User: The target is a bacterial four helix bundle protein: MKEQKFRKLDVWNKAMDFVEEVYEVTNKFPPKEMYGLTSQLRRSAISIAMNIAEGSGSGSDAEFNRFLNISLRSSYEVMCGIELARRLEYCNESQVDNLLKKCDELSAMISGLKKKLKADS
The starting design is a 70-residue minibinder: SESERLEARKAEQKAEALTRFFERGKAAGSANFPAFVRDLKGIVEEALRRVPPERAPGAYEFLRRLEREL

Computed backbone of the complex, before any changes:
């Protein structure tokens, strides 16, 4: 299947929106987390979007799929960090539910794209 | 060497991907843009750890763009 810039840009744009939300939520975290949970969440969120973009420029569907695996793993890391933030009371339930819902949506889009690439290869 | 060429290619690809992030973040005008730029800079610096400028000129140029934003 030929890479379509539009589809890759849609999931990438949603990943970028999610990154921005992670920054907004983590701005409220205690300063002591600057190099801990805050940094881990922000880097994992960036990794979701970065690997979509990096894979979209690859020369093959197989290589694109490999990058999407990394994006998917990064989304699970973000979910874990959000759960930890809830337990540490850095986020309220409304913030957690919103972030987890959006992260689930991204994961579903990434998984769907992975399945499409495998079906076409 | 093969290892050095591979690392340089990875750094160039990463910088290209992150340039799109940078440009979107800059256009959005978010209050979080400086923190975002610092995180992008860290990612690029790590990718260039063993890569001289002549092997990854695009990545080094992007790093300097990030530095100018800070």
């Amino acid at each position: 299947m030929k890479e379509q810039k539009f589809r890759k840009l849609d999931v990438w744009n949603k990943a970028m929106d999610f990154v921005e939300e992670v920054y907004e939520v983590t701005n409220k975290f205690p300063p002591k987390e600057m190099y801990g949970l805050t940094s881990q969440l922000r880097r994992s969120a960036i990794s979701i979007a970065m690997n979509i973009a990096e894979g979209s420029g690859s020369g093959s569907d197989a290589e694109f799929n490999r990058f999407l695996n990394i994006s998917l793993r990064s989304s699970y890391e973000v979910m874990c960090g959000i759960e930890l933030a809830r337990r540490l009371e850095y986020c309220n339930e409304s913030q957690v539910d919103n972030l987890l819902k959006k992260c689930d949506e991204l994961s579903a889009m990434i998984s769907g794209l992975k399945k499409k690439l495998k079906a076409d290869s | 060497s093969e290892s050095e060429r591979l690392e340089a290619r990875k750094a160039e690809q990463k910088a290209e991907a992150l340039t799109r992030f940078f440009e979107r973040g800059k256009a959005a005008g978010s209050a979080n843009f400086p923190a975002f730029v610092r995180d992008l800079k860290g990612i690029v610096e790590e990718a260039l750890r063993r890569v001289p400028p002549e092997r990854a000129p695009g990545a080094y140029e992007f790093l300097r763009r990030l530095e100018r934003e800070l």
Where do they meet?

Expert: The site is a helical surface of the target, where W12, M16, Y23, I46, A49 and M50 form a largely hydrophobic patch bordered by acidic D17, E20, E24 and E54. The binder covers it with its first two helices and the loop between them. Every structure and binding verdict here comes from computation rather than experiment.

User: The first round is G25M. Binder G25, in helix 1, has no lasting contact with the target. What happens to binding?

Expert: Predicted binding increases. M25 rests against target M16, probably extending the hydrophobic contact where glycine has no side chain to offer. This variant becomes the current lead, on which the next replacement is made.

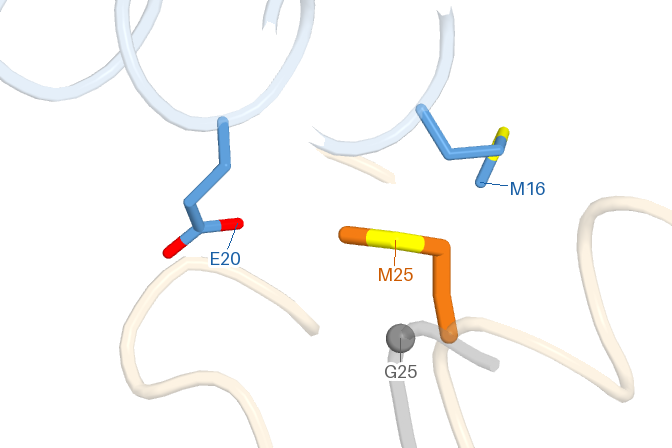
G25M is shown with target M16 and E20, with the old side chain gray, the new one orange and target residues blue. The close-ups each come from a single predicted structure, whose polar contacts are dashed; some don't hold up in repeat predictions, and the text doesn't count them.

User: Binder F36, in helix 2, lies against target Y23. Does F36D cost us anything?

Expert: Yes, a great deal of predicted binding is lost, and the binder can no longer be placed reliably on the target. A likely reason is that a short, charged side chain suits this hydrophobic surface much less than an aromatic ring does. F36 stays.

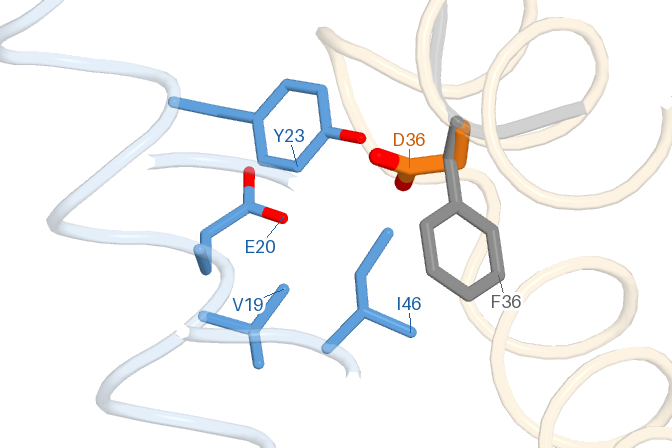
F36D is laid onto the earlier design's pose, beside target V19, E20, Y23 and I46.

User: Binder A28, in helix 1, makes no consistent target contact. Does A28S weaken or strengthen the grip?

Expert: It strengthens the modelled grip. S28 has no regular partner either, and a salt bridge from binder E46 to target R43 disappears, so the contacts don't explain the gain. A28S joins G25M in the current lead.

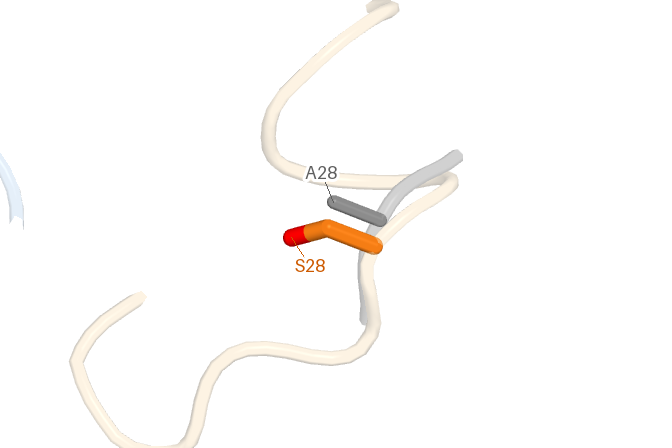
A28S is shown with no target residue near enough to draw.

User: In the binder's loop, N32 hydrogen-bonds to target E20, E24 and N27 and leans on Y23. Would N32F be a step backward?

Expert: Yes, predicted binding worsens. F32 lies against target Y23, E24 and N27, but its ring cannot make those hydrogen bonds, and the added packing apparently fails to repay them. N32 stays.

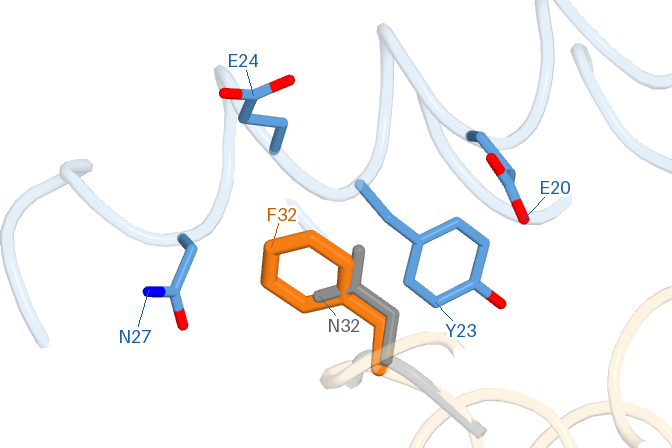
N32F is shown with target E20, Y23, E24 and N27.

User: Binder A17, in helix 1, sits against target A53 and E54. Does A17D make the binder stick better?

Expert: No, it makes computed binding far worse. D17 presses a negative charge against target E54, and repulsion is the likely cause. Other contacts go too: binder R24 and N32 lose hydrogen bonds to target N13 and N27, respectively, and binder L40 leaves target I46. The current lead keeps A17.

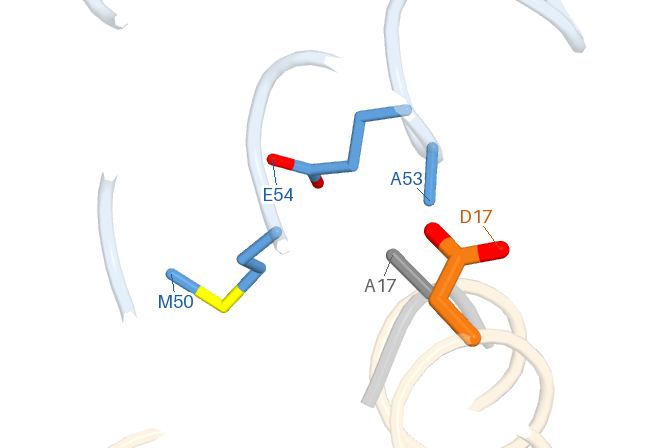
A17D is shown with target M50, A53 and E54.

User: Binder D39, in helix 2, hydrogen-bonds to target Y23. What happens to binding with D39K?

Expert: Predicted binding decreases sharply, with no dependable bound arrangement from which to read new contacts. Lysine cannot accept a hydrogen bond from the tyrosine hydroxyl as aspartate can, and its positive charge may be unwelcome near target R42. D39 is retained.

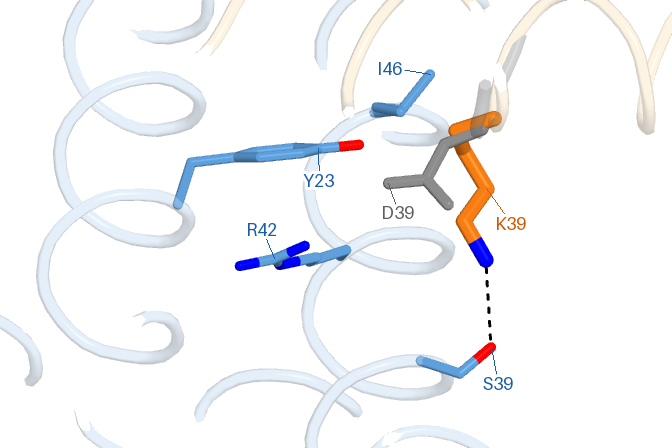
D39K is shown with target Y23, S39, R42 and I46.

User: Binder F21, in helix 1, nestles among target M16, V19, I46, A49 and M50. Does F21I cost us anything?

Expert: No, it gains binding in the prediction. I21 keeps target M16, A49 and M50, gives up V19 and I46, and adds W12, while binder F36 picks up target V19. A smaller hydrophobic side chain may let the helices settle more comfortably. F21I enters the current lead.

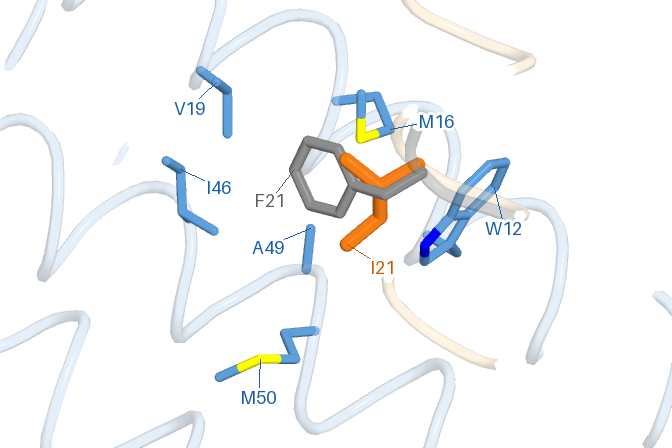
F21I is shown with target W12, M16, V19, I46, A49 and M50.

User: Binder N32 now touches target Y23 and hydrogen-bonds to N27. On this background, does N32F weaken or strengthen the grip?

Expert: Neither, the modelled grip is essentially unchanged. F32 again meets target Y23, E24 and N27. Here the asparagine has no bonds to target E20 or E24 to lose, which may be why the same replacement is now tolerated. The current lead is unchanged.

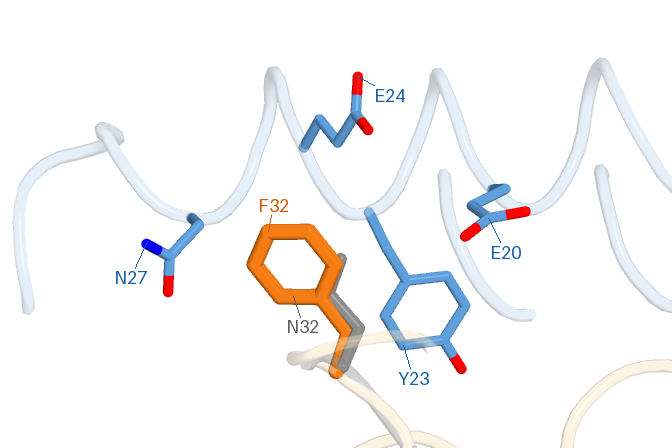
N32F is shown on the I21 background with target E20, Y23, E24 and N27.

User: Binder A31, in the loop, has no settled target contact. Would A31P be a step backward?

Expert: No, the prediction is more like standing still. P31 grazes target E20, and binder N32 gains a hydrogen bond to that glutamate. The loop seems to accept proline's rigidity without profiting from it, and A31 stays.

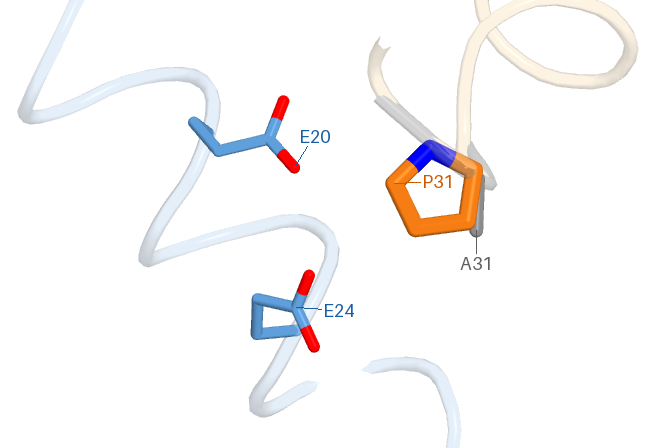
A31P is shown with target E20 and E24.

User: In binder helix 1, A17 contacts target A53 and E54, and R20 brushes target W12, A53 and S56. Binder R24 lies on target W12 and M16, hydrogen-bonds to N13 and forms a salt bridge with D17. Does A17G/R20N/R24K make the binder stick better?

Expert: No, it makes predicted binding worse. G17 only skims target M50, A53 and E54, as N20 does target W12 and A53. K24 keeps the arginine's contacts except the salt bridge, and binder K14 loses its packing and salt bridge with target E54. Looser packing, lost charge pairs or a less stable helix could each contribute, but this round cannot separate them. None of these replacements is kept.

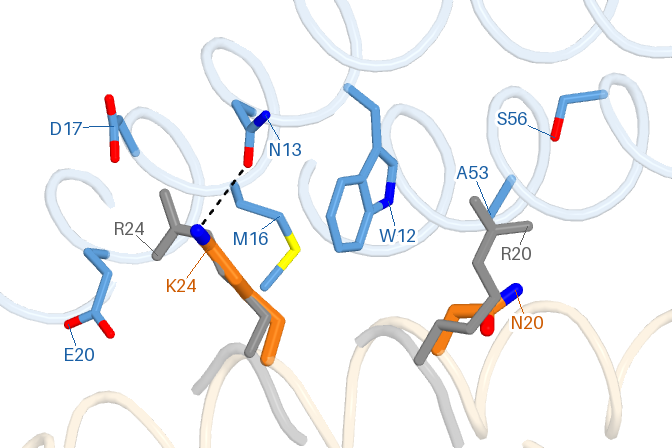
R24K and R20N are shown with target W12, N13, M16, D17, E20, A53 and S56.

User: Binder Q13, in helix 1, lightly touches target E54, and R20 brushes target W12, A53 and S56. Binder A35, in helix 2, rests on target Y23. What happens with Q13M/R20K/A35G?

Expert: Computed binding stays put. M13 reaches target F67, while K20 just grazes target W12 and G35 target Y23. Gains and losses may cancel, or each may matter little. The current lead stands.

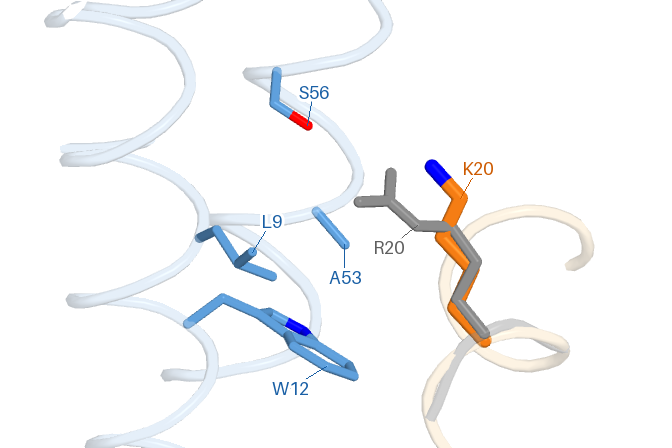
R20K is shown with target L9, W12, A53 and S56.

User: Binder I21 sits among target W12, M16, A49 and M50. Does I21H cost us anything?

Expert: Yes, predicted binding drops. H21 keeps those neighbours and even adds hydrogen bonds to target W12 and the backbone of M50. Burying a polar ring in this hydrophobic patch probably costs more than the bonds return. I21 stays.

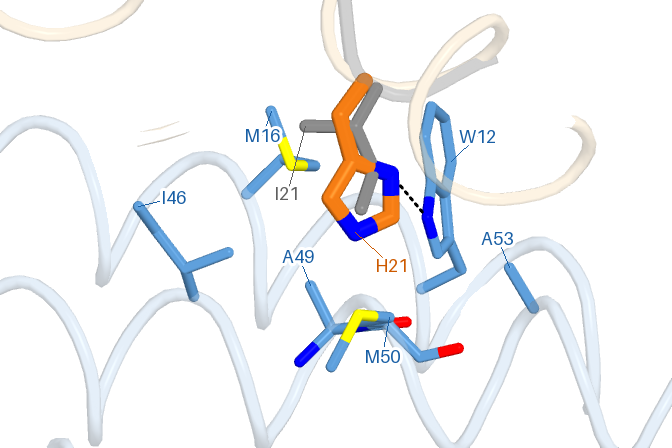
I21H is shown with target W12, M16, I46, A49, M50 and A53.

User: Binder N32 leans on target Y23 and hydrogen-bonds to N27. Does N32Q weaken or strengthen the grip?

Expert: Neither, the expected grip is much the same. The longer Q32 touches target Y23 and N27 without the hydrogen bond, and binder R24 loses its bond to target N13. Neither bond appears essential here. The replacement is not carried forward.

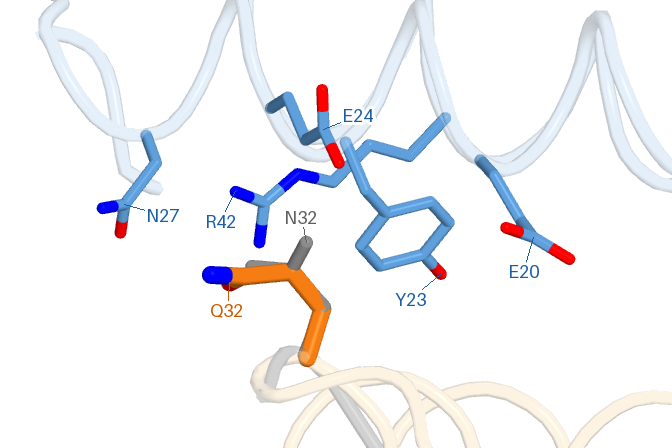
N32Q is shown with target E20, Y23, E24, N27 and R42.

User: Would N32L, removing the binder's amide beside target Y23 and N27, be a step backward?

Expert: No, predicted binding stands still. L32 lies against target Y23, E24 and N27, while binder R24 loses its bond to target N13 and binder F36 leaves target V19. The new packing may offset these losses. The current lead keeps N32.

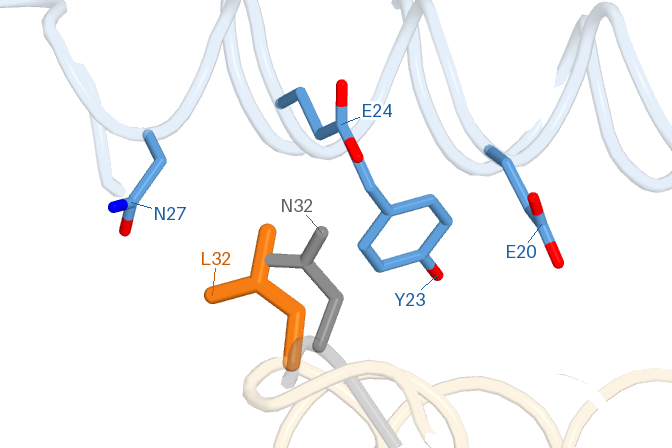
N32L is shown with target E20, Y23, E24 and N27.

User: Does N32E, putting a charge at that same spot by target Y23 and N27, make the binder stick better?

Expert: No, modelled binding stays roughly where it was. E32 contacts both residues and preserves the hydrogen bond to target N27. This position is perhaps exposed enough for water to accommodate the charge. N32 remains.

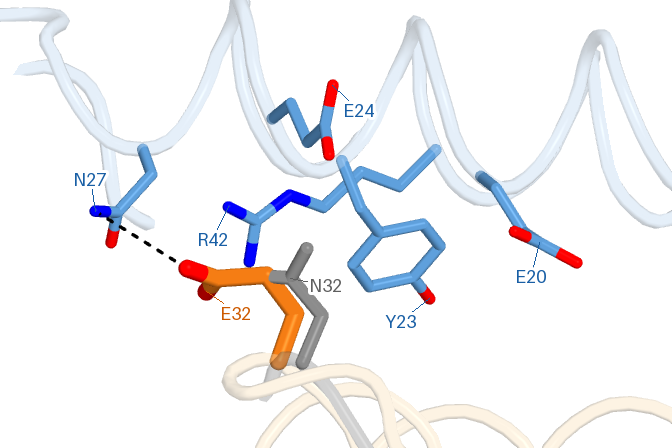
N32E is shown with target E20, Y23, E24, N27 and R42.

User: Binder Q13 grazes target E54, and R20 grazes target W12, A53 and S56. Binder R24 rests on target W12 and M16 and bonds to N13 and D17. What happens with Q13K/R20I/R24T?

Expert: Predicted binding holds level. K13 settles against target E54 and I20 against target W12, while T24 keeps target W12 and M16 without the polar bonds. Binder N32 gains a hydrogen bond to target E20, and binder K14 loses its packing and salt bridge with target E54. The new contacts may compensate for the lost charge pairs. The current lead is unchanged.

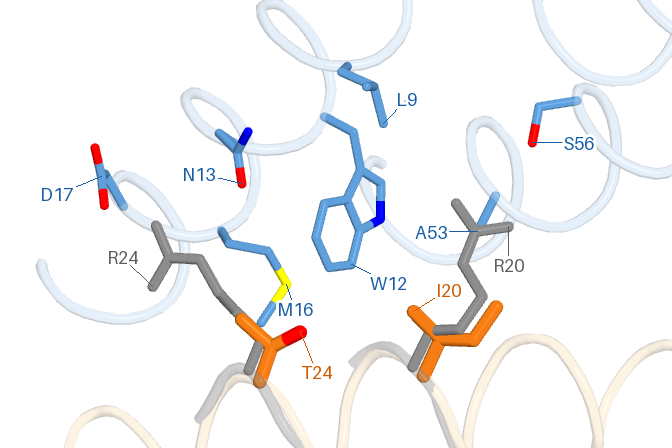
R24T and R20I are shown with target L9, W12, N13, M16, D17, A53 and S56.

User: Binder I21 contacts target W12, M16, A49 and M50, and N32 contacts target Y23 and N27. Binder V44, in helix 2, has no regular target partner. Does I21L/N32F/V44L cost us anything?

Expert: No, it gains predicted binding and becomes the current lead. L21 keeps the same neighbours, F32 lies on target Y23, E24 and N27, and L44 makes no lasting target contact. Binder R20 gains a hydrogen bond to the backbone of target A53, and binder I43 reaches target M50. Since N32F alone is neutral on this background, one or both leucines may help the helices seat, but no single replacement can be credited.

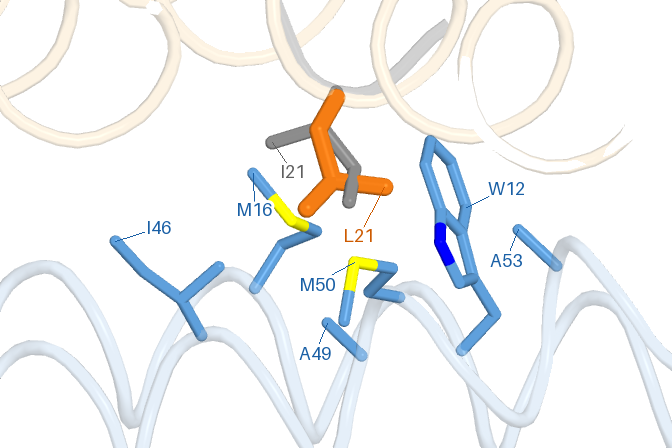
I21L is shown with target W12, M16, I46, A49, M50 and A53.

User: Which design is best overall?

Expert: The one carrying F21L/G25M/A28S/N32F/V44L, which is predicted to bind far better than the start and has a confidently modelled interface. Its sequence is: SESERLEARKAEQKAEALTRLFERMKASGSAFFPAFVRDLKGILEEALRRVPPERAPGAYEFLRRLEREL

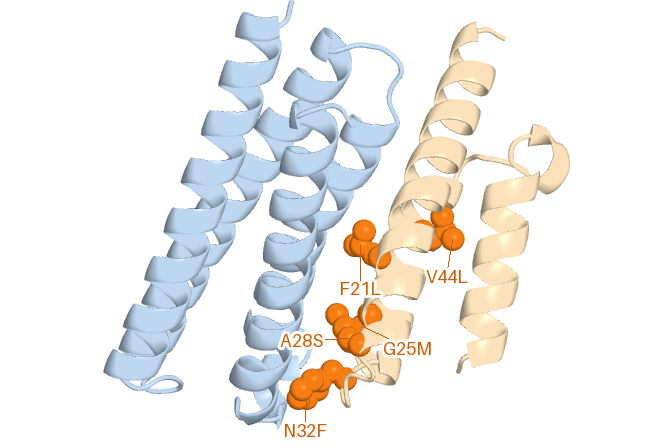
The whole final complex is shown with the target pale blue, the binder pale orange and side chains that differ from the start as orange spheres.

User: What does this target want from a binder?

Expert: The predictions favor hydrophobic coverage of the central patch. On binder helix 1, that means an aliphatic side chain at 21, leucine or isoleucine, among target W12, M16, A49 and M50, and methionine at 25 over target M16. Small, uncharged A17 suits the spot against target A53 and E54. On helix 2, they favor aromatic F36 against target V19, Y23 and I46, and a hydrogen-bond acceptor, D39, for target Y23. Binder L18, L40 and I43 complete the packing, though they are untested.

Around the rim, the final model pairs binder K14, R24 and E46 with target E54, D17 and R43, respectively, and the favored binder S28 now hydrogen-bonds to target E20. Binder positions 13, 20 and 24 tolerate some combinations of replacements, and 32 accepts polar or hydrophobic side chains once I21 is present.

The predictions argue against acid at binder 17 or 36, lysine at 39 and histidine at 21, and against trading a well-connected hydrogen-bonding residue in the loop for packing alone.